# Antibody Fv design against a Labilithrix luteola DUF2277 domain-containing protein

Target sequence: MCRSIRVLHDFQPPTTEEEVRAAALQYVRKVSGMTKPTRGSTEAFERAVDEVEKATRLLLDALPPRDEPRTREGERAKARLRWQRRTA

Starting Fv, with heavy (H:) and light (L:) chains each numbered sequentially: VH: EVQLVESGGGLVQPGGSLRLSCAASGYTIYSYIMHWVRQAPGKGLEWIGGISVFGGTTIFSPKFKGRFTISADTSKNTAYLQMNSLRAEDTAVYYCARSFLRSPFDYWGQGTLVTVSS VL: DIQMTQSPSSLSASVGDRVTITCRASSSASNLRVHWYQQKPGKAPKLLIYSNKYLQSGVPSRFSGSRSGTDFTLTISSLQPEDFATYYCQQSLTLPTFGQGTKVEIK

The two are predicted to dock like this:
Amino acid sequence: MCRSIRVLHDFQPPTTEEEVRAAALQYVRKVSGMTKPTRGSTEAFERAVDEVEKATRLLLDALPPRDEPRTREGERAKARLRWQRRTA
Amino acid sequence: EVQLVESGGGLVQPGGSLRLSCAASGYTIYSYIMHWVRQAPGKGLEWIGGISVFGGTTIFSPKFKGRFTISADTSKNTAYLQMNSLRAEDTAVYYCARSFLRSPFDYWGQGTLVTVSS
Amino acid sequence: DIQMTQSPSSLSASVGDRVTITCRASSSASNLRVHWYQQKPGKAPKLLIYSNKYLQSGVPSRFSGSRSGTDFTLTISSLQPEDFATYYCQQSLTLPTFGQGTKVEIK
Repeated sequence: MCRSIRVLHDFQPPTTEEEVRAAALQYVRKVSGMTKPTRGSTEAFERAVDEVEKATRLLLDALPPRDEPRTREGERAKARLRWQRRTA
Repeated sequence: EVQLVESGGGLVQPGGSLRLSCAASGYTIYSYIMHWVRQAPGKGLEWIGGISVFGGTTIFSPKFKGRFTISADTSKNTAYLQMNSLRAEDTAVYYCARSFLRSPFDYWGQGTLVTVSS
Repeated sequence: DIQMTQSPSSLSASVGDRVTITCRASSSASNLRVHWYQQKPGKAPKLLIYSNKYLQSGVPSRFSGSRSGTDFTLTISSLQPEDFATYYCQQSLTLPTFGQGTKVEIK
């Protein structure tokens, strides 16, 4: 499987533009089967990334804040625990 | 480096109009929300409204709806505050500031003074 | 709208003093997010603390923030001469609203 798209909602420090765009790019790569666009598909690929990013930002802006924000450390720790359970 | 520079302030008579500009550099305004905040002399900060270019929306404090409008020109990387039917109580320094999603205002311009008097 | 009532309006303190500024929110929502800004005379506001308690990059560690119920507090643990300024809280759960400000004067 390609690299998983991770949670973006309500982080400390705040979720960045780069993190949102990286998630959108990962999605478009997965569904298109392209790591990067071909010369003939560049415009369509880039537009798809832009539209997915836009939809993602609109969702994140609409979601209410959590009682406690997520931390990147805390999310990594959860991921390690899930992986350990699968391999144990 | 991210910078925000306001311009267009000055002296205007009551009932007049003025358009302020907030020129951004070091990032694209399309990706962020641009806010306008004012501060009357000796007074506190007051949020006017903001524009989300990527979302296609503007939002205003209820106090300012109707007389002020906010717009942006992404080709100039600039946001605007159009102020109409100005009154003496609109005399203030006007700041622009940016945010991403629900984040705080991390960068502010230096402010531009608007004086409304006869 | 959520109102932010800031106190005191002003205070005088000496270098080295511990200074505490409070904003009271009109809402008890558990997910309130309050930010703190410093403004020096003639300058734009500068972000100090975001989301109640997190220190902005480049801000000295003598600044801290906390929440107890509807009270949000900015603390300066040892006041320095450069901390002469006006401080504002701002909530971002709903449409942004600012507290009225606290002017800190150093004796």

All structures and outcomes described here were computer predictions, not measurements.

## H:R102K

H:R102 in CDR-H3 hydrogen-bonded to the backbone of target D61 and L63 and lay against P65. Replacing it with lysine left predicted binding about the same, so the starting design remained the running best.

Lysine kept only the bond to target L63, while L:Y50 and L:S51 picked up contacts with target Q12. The retained positive charge and those gains may have offset the losses.

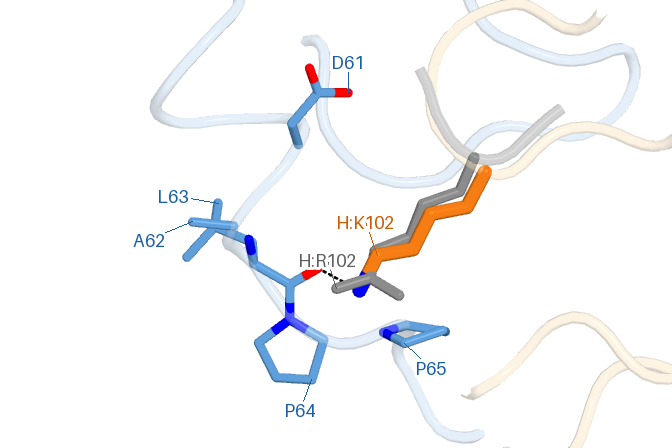
H:R102K beside target D61 through P65, with the old side chain in gray, the new one in orange and target residues in blue. Dashes in these pictures mark polar contacts in a single prediction; the description keeps to bonds found in a majority of the models.

## L:N31S

In CDR-L1, L:N31 rested on target P65 and hydrogen-bonded to its backbone. The serine candidate was expected to be a weaker binder and was set aside.

Serine still touched the proline but lost the hydrogen bond, probably because it was too short. New contacts between L:S51 and target Q12 apparently did not compensate.

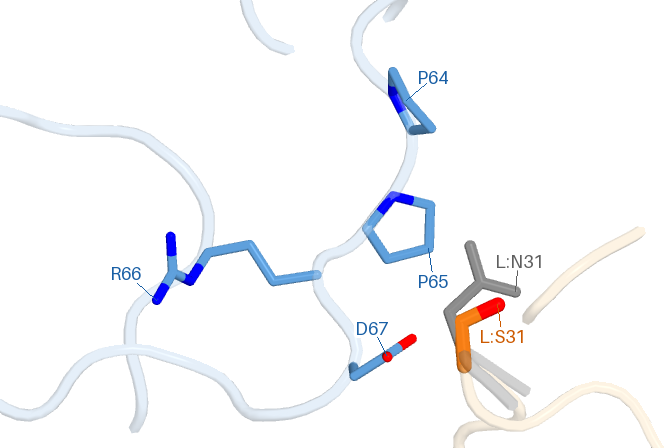
L:N31S with target P64, P65, R66 and D67.

## L:N31F

The same asparagine, with its hold on target P65, was next exchanged for phenylalanine. Predicted binding was far weaker, and L:N31 stayed.

The complex could not be modelled reliably, leaving no contacts to interpret. Together with the serine result, this suggested that the position needed a polar group of the right reach and had little room for a ring.

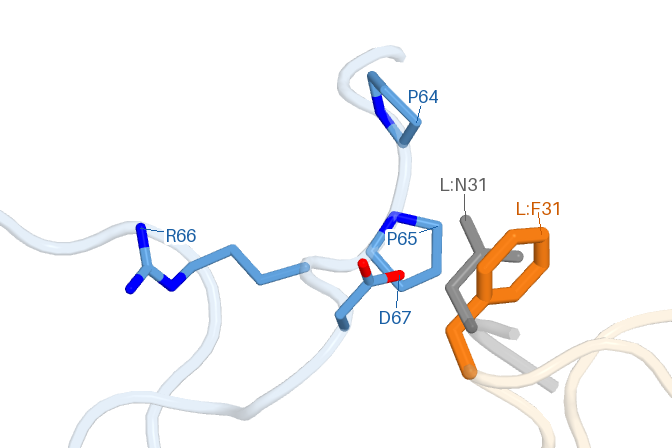
L:N31F near target P64 through D67.

## H:M34I

H:M34 in CDR-H1 had no consistent contact with the target. Isoleucine there made no appreciable difference to predicted binding and was not carried forward. It did not engage the target either, which probably explained the neutral result.

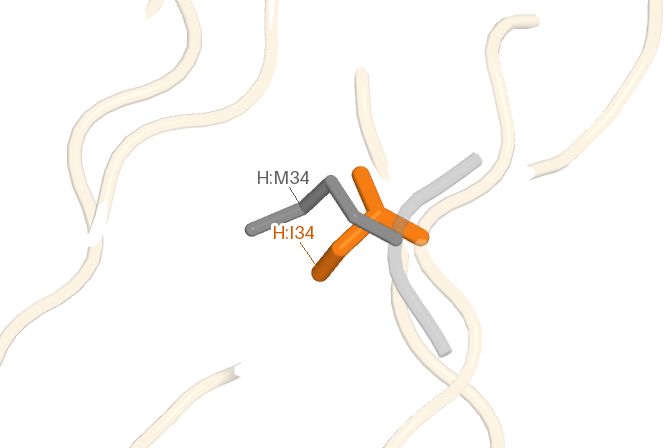
H:M34I, with no target residue near enough to show.

## L:Y50V

This candidate put valine at the framework position L:Y50, whose ring lay against target P13 and P14. The replacement was predicted to boost binding, and the candidate became the running best.

Valine only grazed target Q12, but L:Y54 gained a hydrogen bond to target E68. Removing the bulky ring may have let neighboring CDR-L2 settle more favorably, since valine's own contact did not explain the gain.

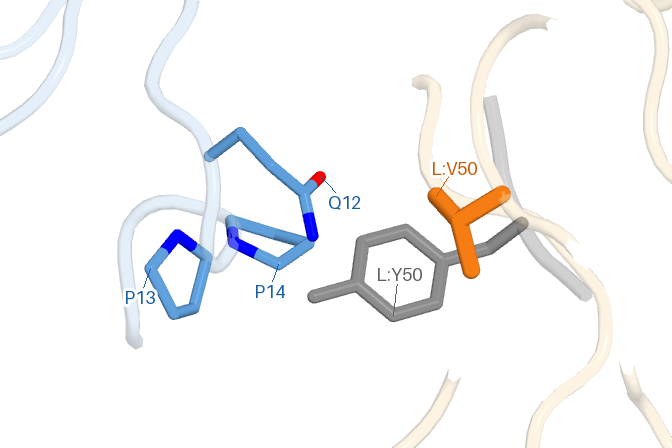
L:Y50V beside target Q12, P13 and P14.

## H:R102Y

With L:Y50V in place, tyrosine was tried at H:R102, which still touched target P65 and bonded to the backbone of D61 and L63. This candidate was expected to be a much weaker binder and was dropped.

No dependable binding arrangement emerged. Because lysine had been tolerated, the site likely preferred a flexible, positively charged donor that could reach backbone carbonyls, a role poorly suited to a rigid, neutral ring.

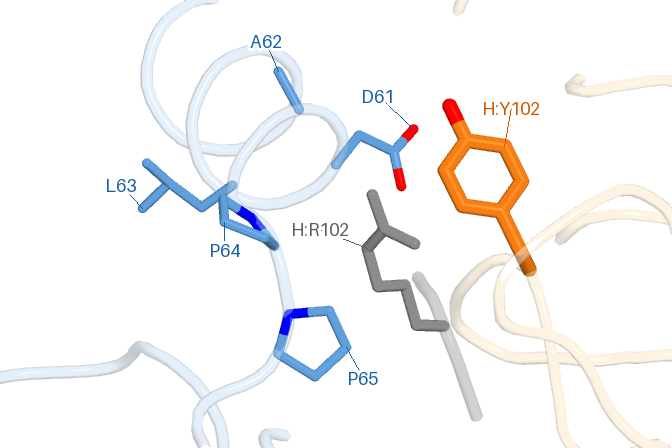
H:R102Y overlaid on the earlier design's pose, with target D61 through P65.

## H:S103N

In the running best, H:S103 of CDR-H3 sat against target P14. Predicted binding was essentially unchanged with asparagine, so serine was retained.

Asparagine touched the same proline, and H:Y32 gained contact with target E17. A modestly larger polar side chain seemed to fit without offering an advantage.

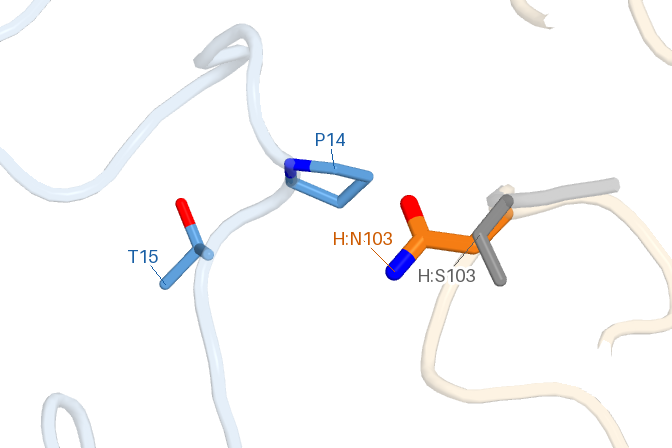
H:S103N next to target P14 and T15.

## H:S103L

Leucine was then tried in place of the same serine beside target P14. It was predicted to diminish binding sharply and was rejected.

The Fv docked differently, with leucine against target D61 and A62. Since the similarly sized asparagine had been tolerated, leucine's hydrophobic character or shape was a likelier cause than size alone.

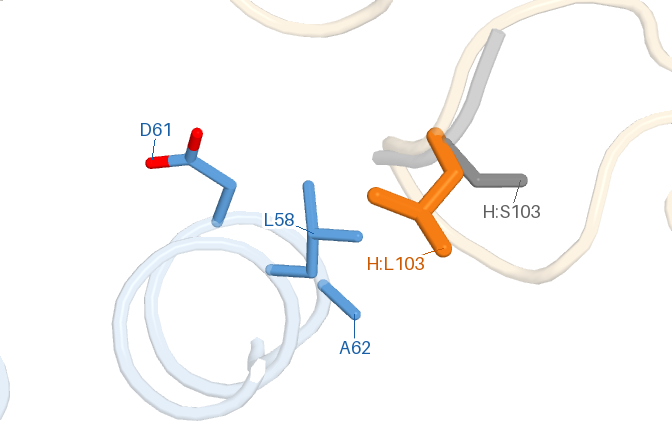
H:S103L with target L58, D61 and A62, the old binder overlaid on the new pose.

## H:F100V

H:F100 in CDR-H3 spread across target T15, T16, E17, V20 and R57. The valine candidate was expected to bind about equally well and did not displace the running best.

Valine touched only target P14. Contacts also disappeared between H:L101 and target L60, H:S103 and target P14, and L:R33 and target P65. The contacts did not explain why so much packing could be lost without a penalty.

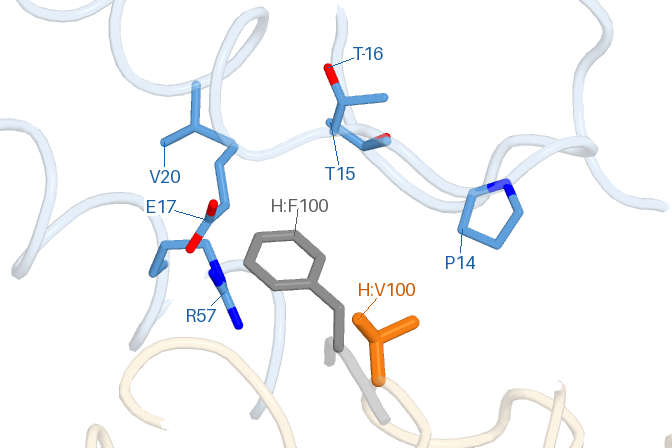
H:F100V among target P14, T15, T16, E17, V20 and R57.

## L:R33L

L:R33 in CDR-L1 formed a salt bridge with target D10, leaned on P65 and hydrogen-bonded to the backbone of R66. With leucine, predicted binding was much weaker, so arginine was kept.

Leucine reached only target Q12, and the changes spread. H:S31 lost target E17 and H:F100 lost target T15, although new contacts included bonds from H:Y30 to target K54 and from L:N31 to the target R66 backbone. Arginine probably anchored the Fv by linking two target loop segments through polar interactions that leucine could not make.

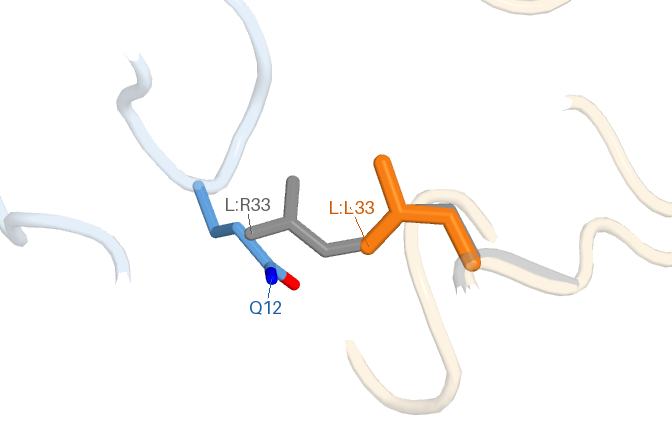
L:R33L with target Q12, the old binder superimposed on the new pose.

## H:L101F

H:L101 in CDR-H3 nestled against target L60 and D61. Phenylalanine was predicted neither to boost nor to diminish binding appreciably, and it was not adopted.

The ring kept both contacts and added target T15, while backbone hydrogen bonds formed from H:F100 to target R57 and from H:R102 to target D61. However, H:R102 let go of target L63 and P65, and H:S103 left target P14. The loop appeared to accommodate the larger residue by trading some contacts for others.

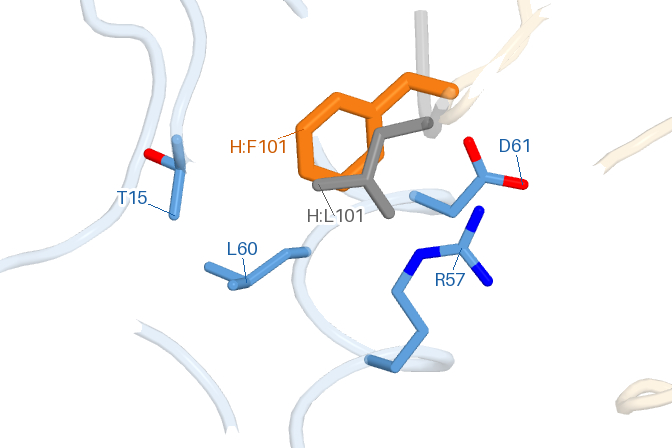
H:L101F with target T15, R57, L60 and D61.

## L:L95G

L:L95 in CDR-L3 made no lasting contact with the target. Trimming it to glycine left predicted binding much as before, and the running best stood. Glycine also stayed clear of the target, suggesting that this side chain mattered little to the interface.

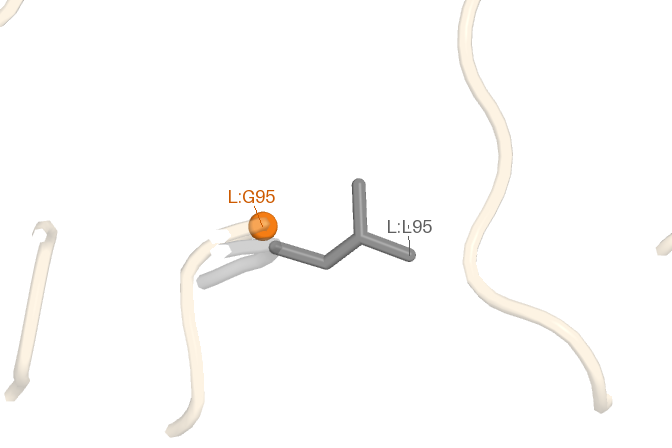
L:L95G, with no target residue close enough to appear.

## H:I33K

Lysine replaced H:I33, a CDR-H1 residue with no stable partner on the target. Predicted binding was stronger, and the replacement joined L:Y50V in the running best.

H:K33 formed a salt bridge with target D61. The long, positive side chain apparently reached a carboxylate that isoleucine could not use. That seemed to outweigh losing the backbone bond from H:S31 to target R57 and the contact between H:S103 and target P14.

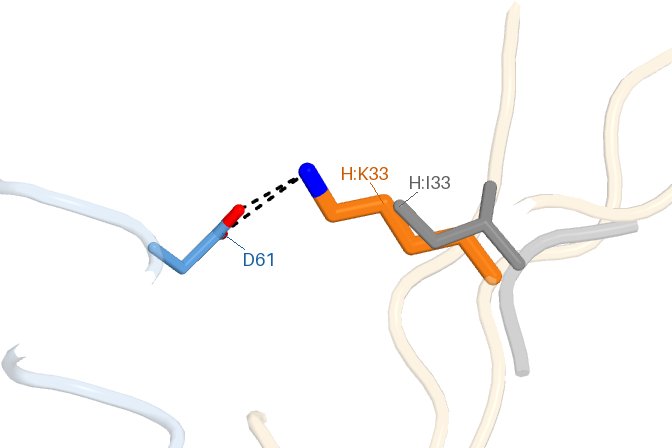
H:I33K and target D61.

## H:S31K

Also in CDR-H1, H:S31 touched target E17 and hydrogen-bonded to it. The lysine candidate was expected to be a stronger binder and took over as the running best.

H:K31 lay along target E17 and R57 and made salt bridges with E17 and E53. It also came near the positively charged target R21 and R57, but pairing with two glutamates probably outweighed that repulsion.

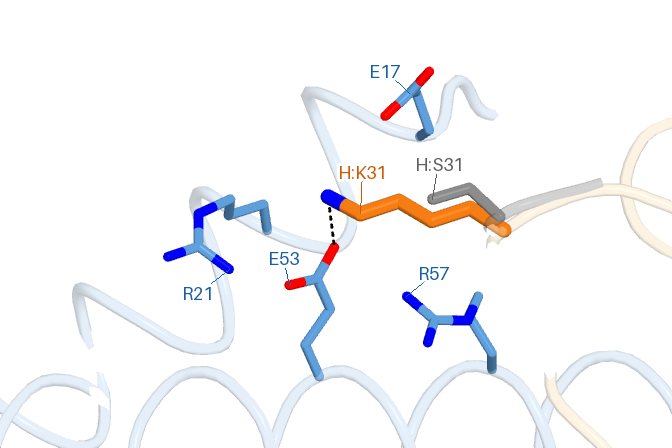
H:S31K among target E17, R21, E53 and R57.

## L:Y54K

L:Y54 in CDR-L2 rested against target Q12 and P69 and hydrogen-bonded to E68. Lysine here was predicted to diminish binding, so tyrosine stayed.

Only the contact with target Q12 survived, and no salt bridge formed with E68. Tyrosine likely suited the site because its ring covered the proline while positioning a hydroxyl for the glutamate.

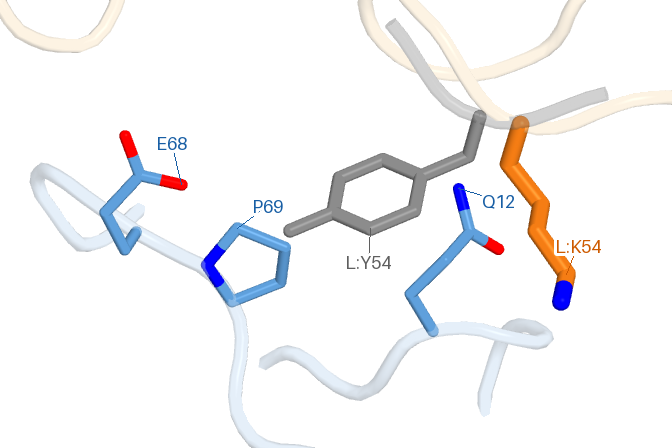
L:Y54K beside target Q12, E68 and P69.

## The design with L:Y50V, H:I33K and H:S31K

The best design overall carried these three replacements. It was expected to be a far stronger binder than the starting Fv, and its interface was modelled with confidence.

Final sequence: VH: EVQLVESGGGLVQPGGSLRLSCAASGYTIYKYKMHWVRQAPGKGLEWIGGISVFGGTTIFSPKFKGRFTISADTSKNTAYLQMNSLRAEDTAVYYCARSFLRSPFDYWGQGTLVTVSS VL: DIQMTQSPSSLSASVGDRVTITCRASSSASNLRVHWYQQKPGKAPKLLIVSNKYLQSGVPSRFSGSRSGTDFTLTISSLQPEDFATYYCQQSLTLPTFGQGTKVEIK

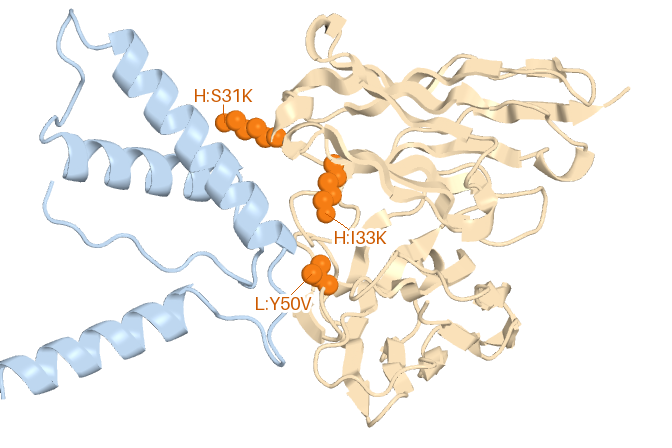
The whole final complex, with the target in pale blue, the binder in pale orange and the side chains at L:Y50V, H:I33K and H:S31K as orange spheres.

## What the predictions favored

The predictions favored long, positive side chains placed within reach of specific partners: H:K31 for target E17 and E53, H:K33 for target D61, and L:R33 for target D10. The target backbone from D61 to R66 called for hydrogen-bond donors, supplied by arginine or lysine at H:102, asparagine at L:31 and, again, L:R33.

Elsewhere, tyrosine was preferred to lysine at L:54, so a nearby acid alone did not justify adding charge. Valine was preferred to tyrosine at L:50. H:F100 and H:L101 supplied hydrophobic packing but tolerated a change of size, while replacements at the noncontacting H:M34 and L:L95 brought no predicted benefit.

The replacements to avoid were aromatic rings at L:31 or H:102, leucine at L:33 or H:103 and, less severely, serine at L:31 or lysine at L:54.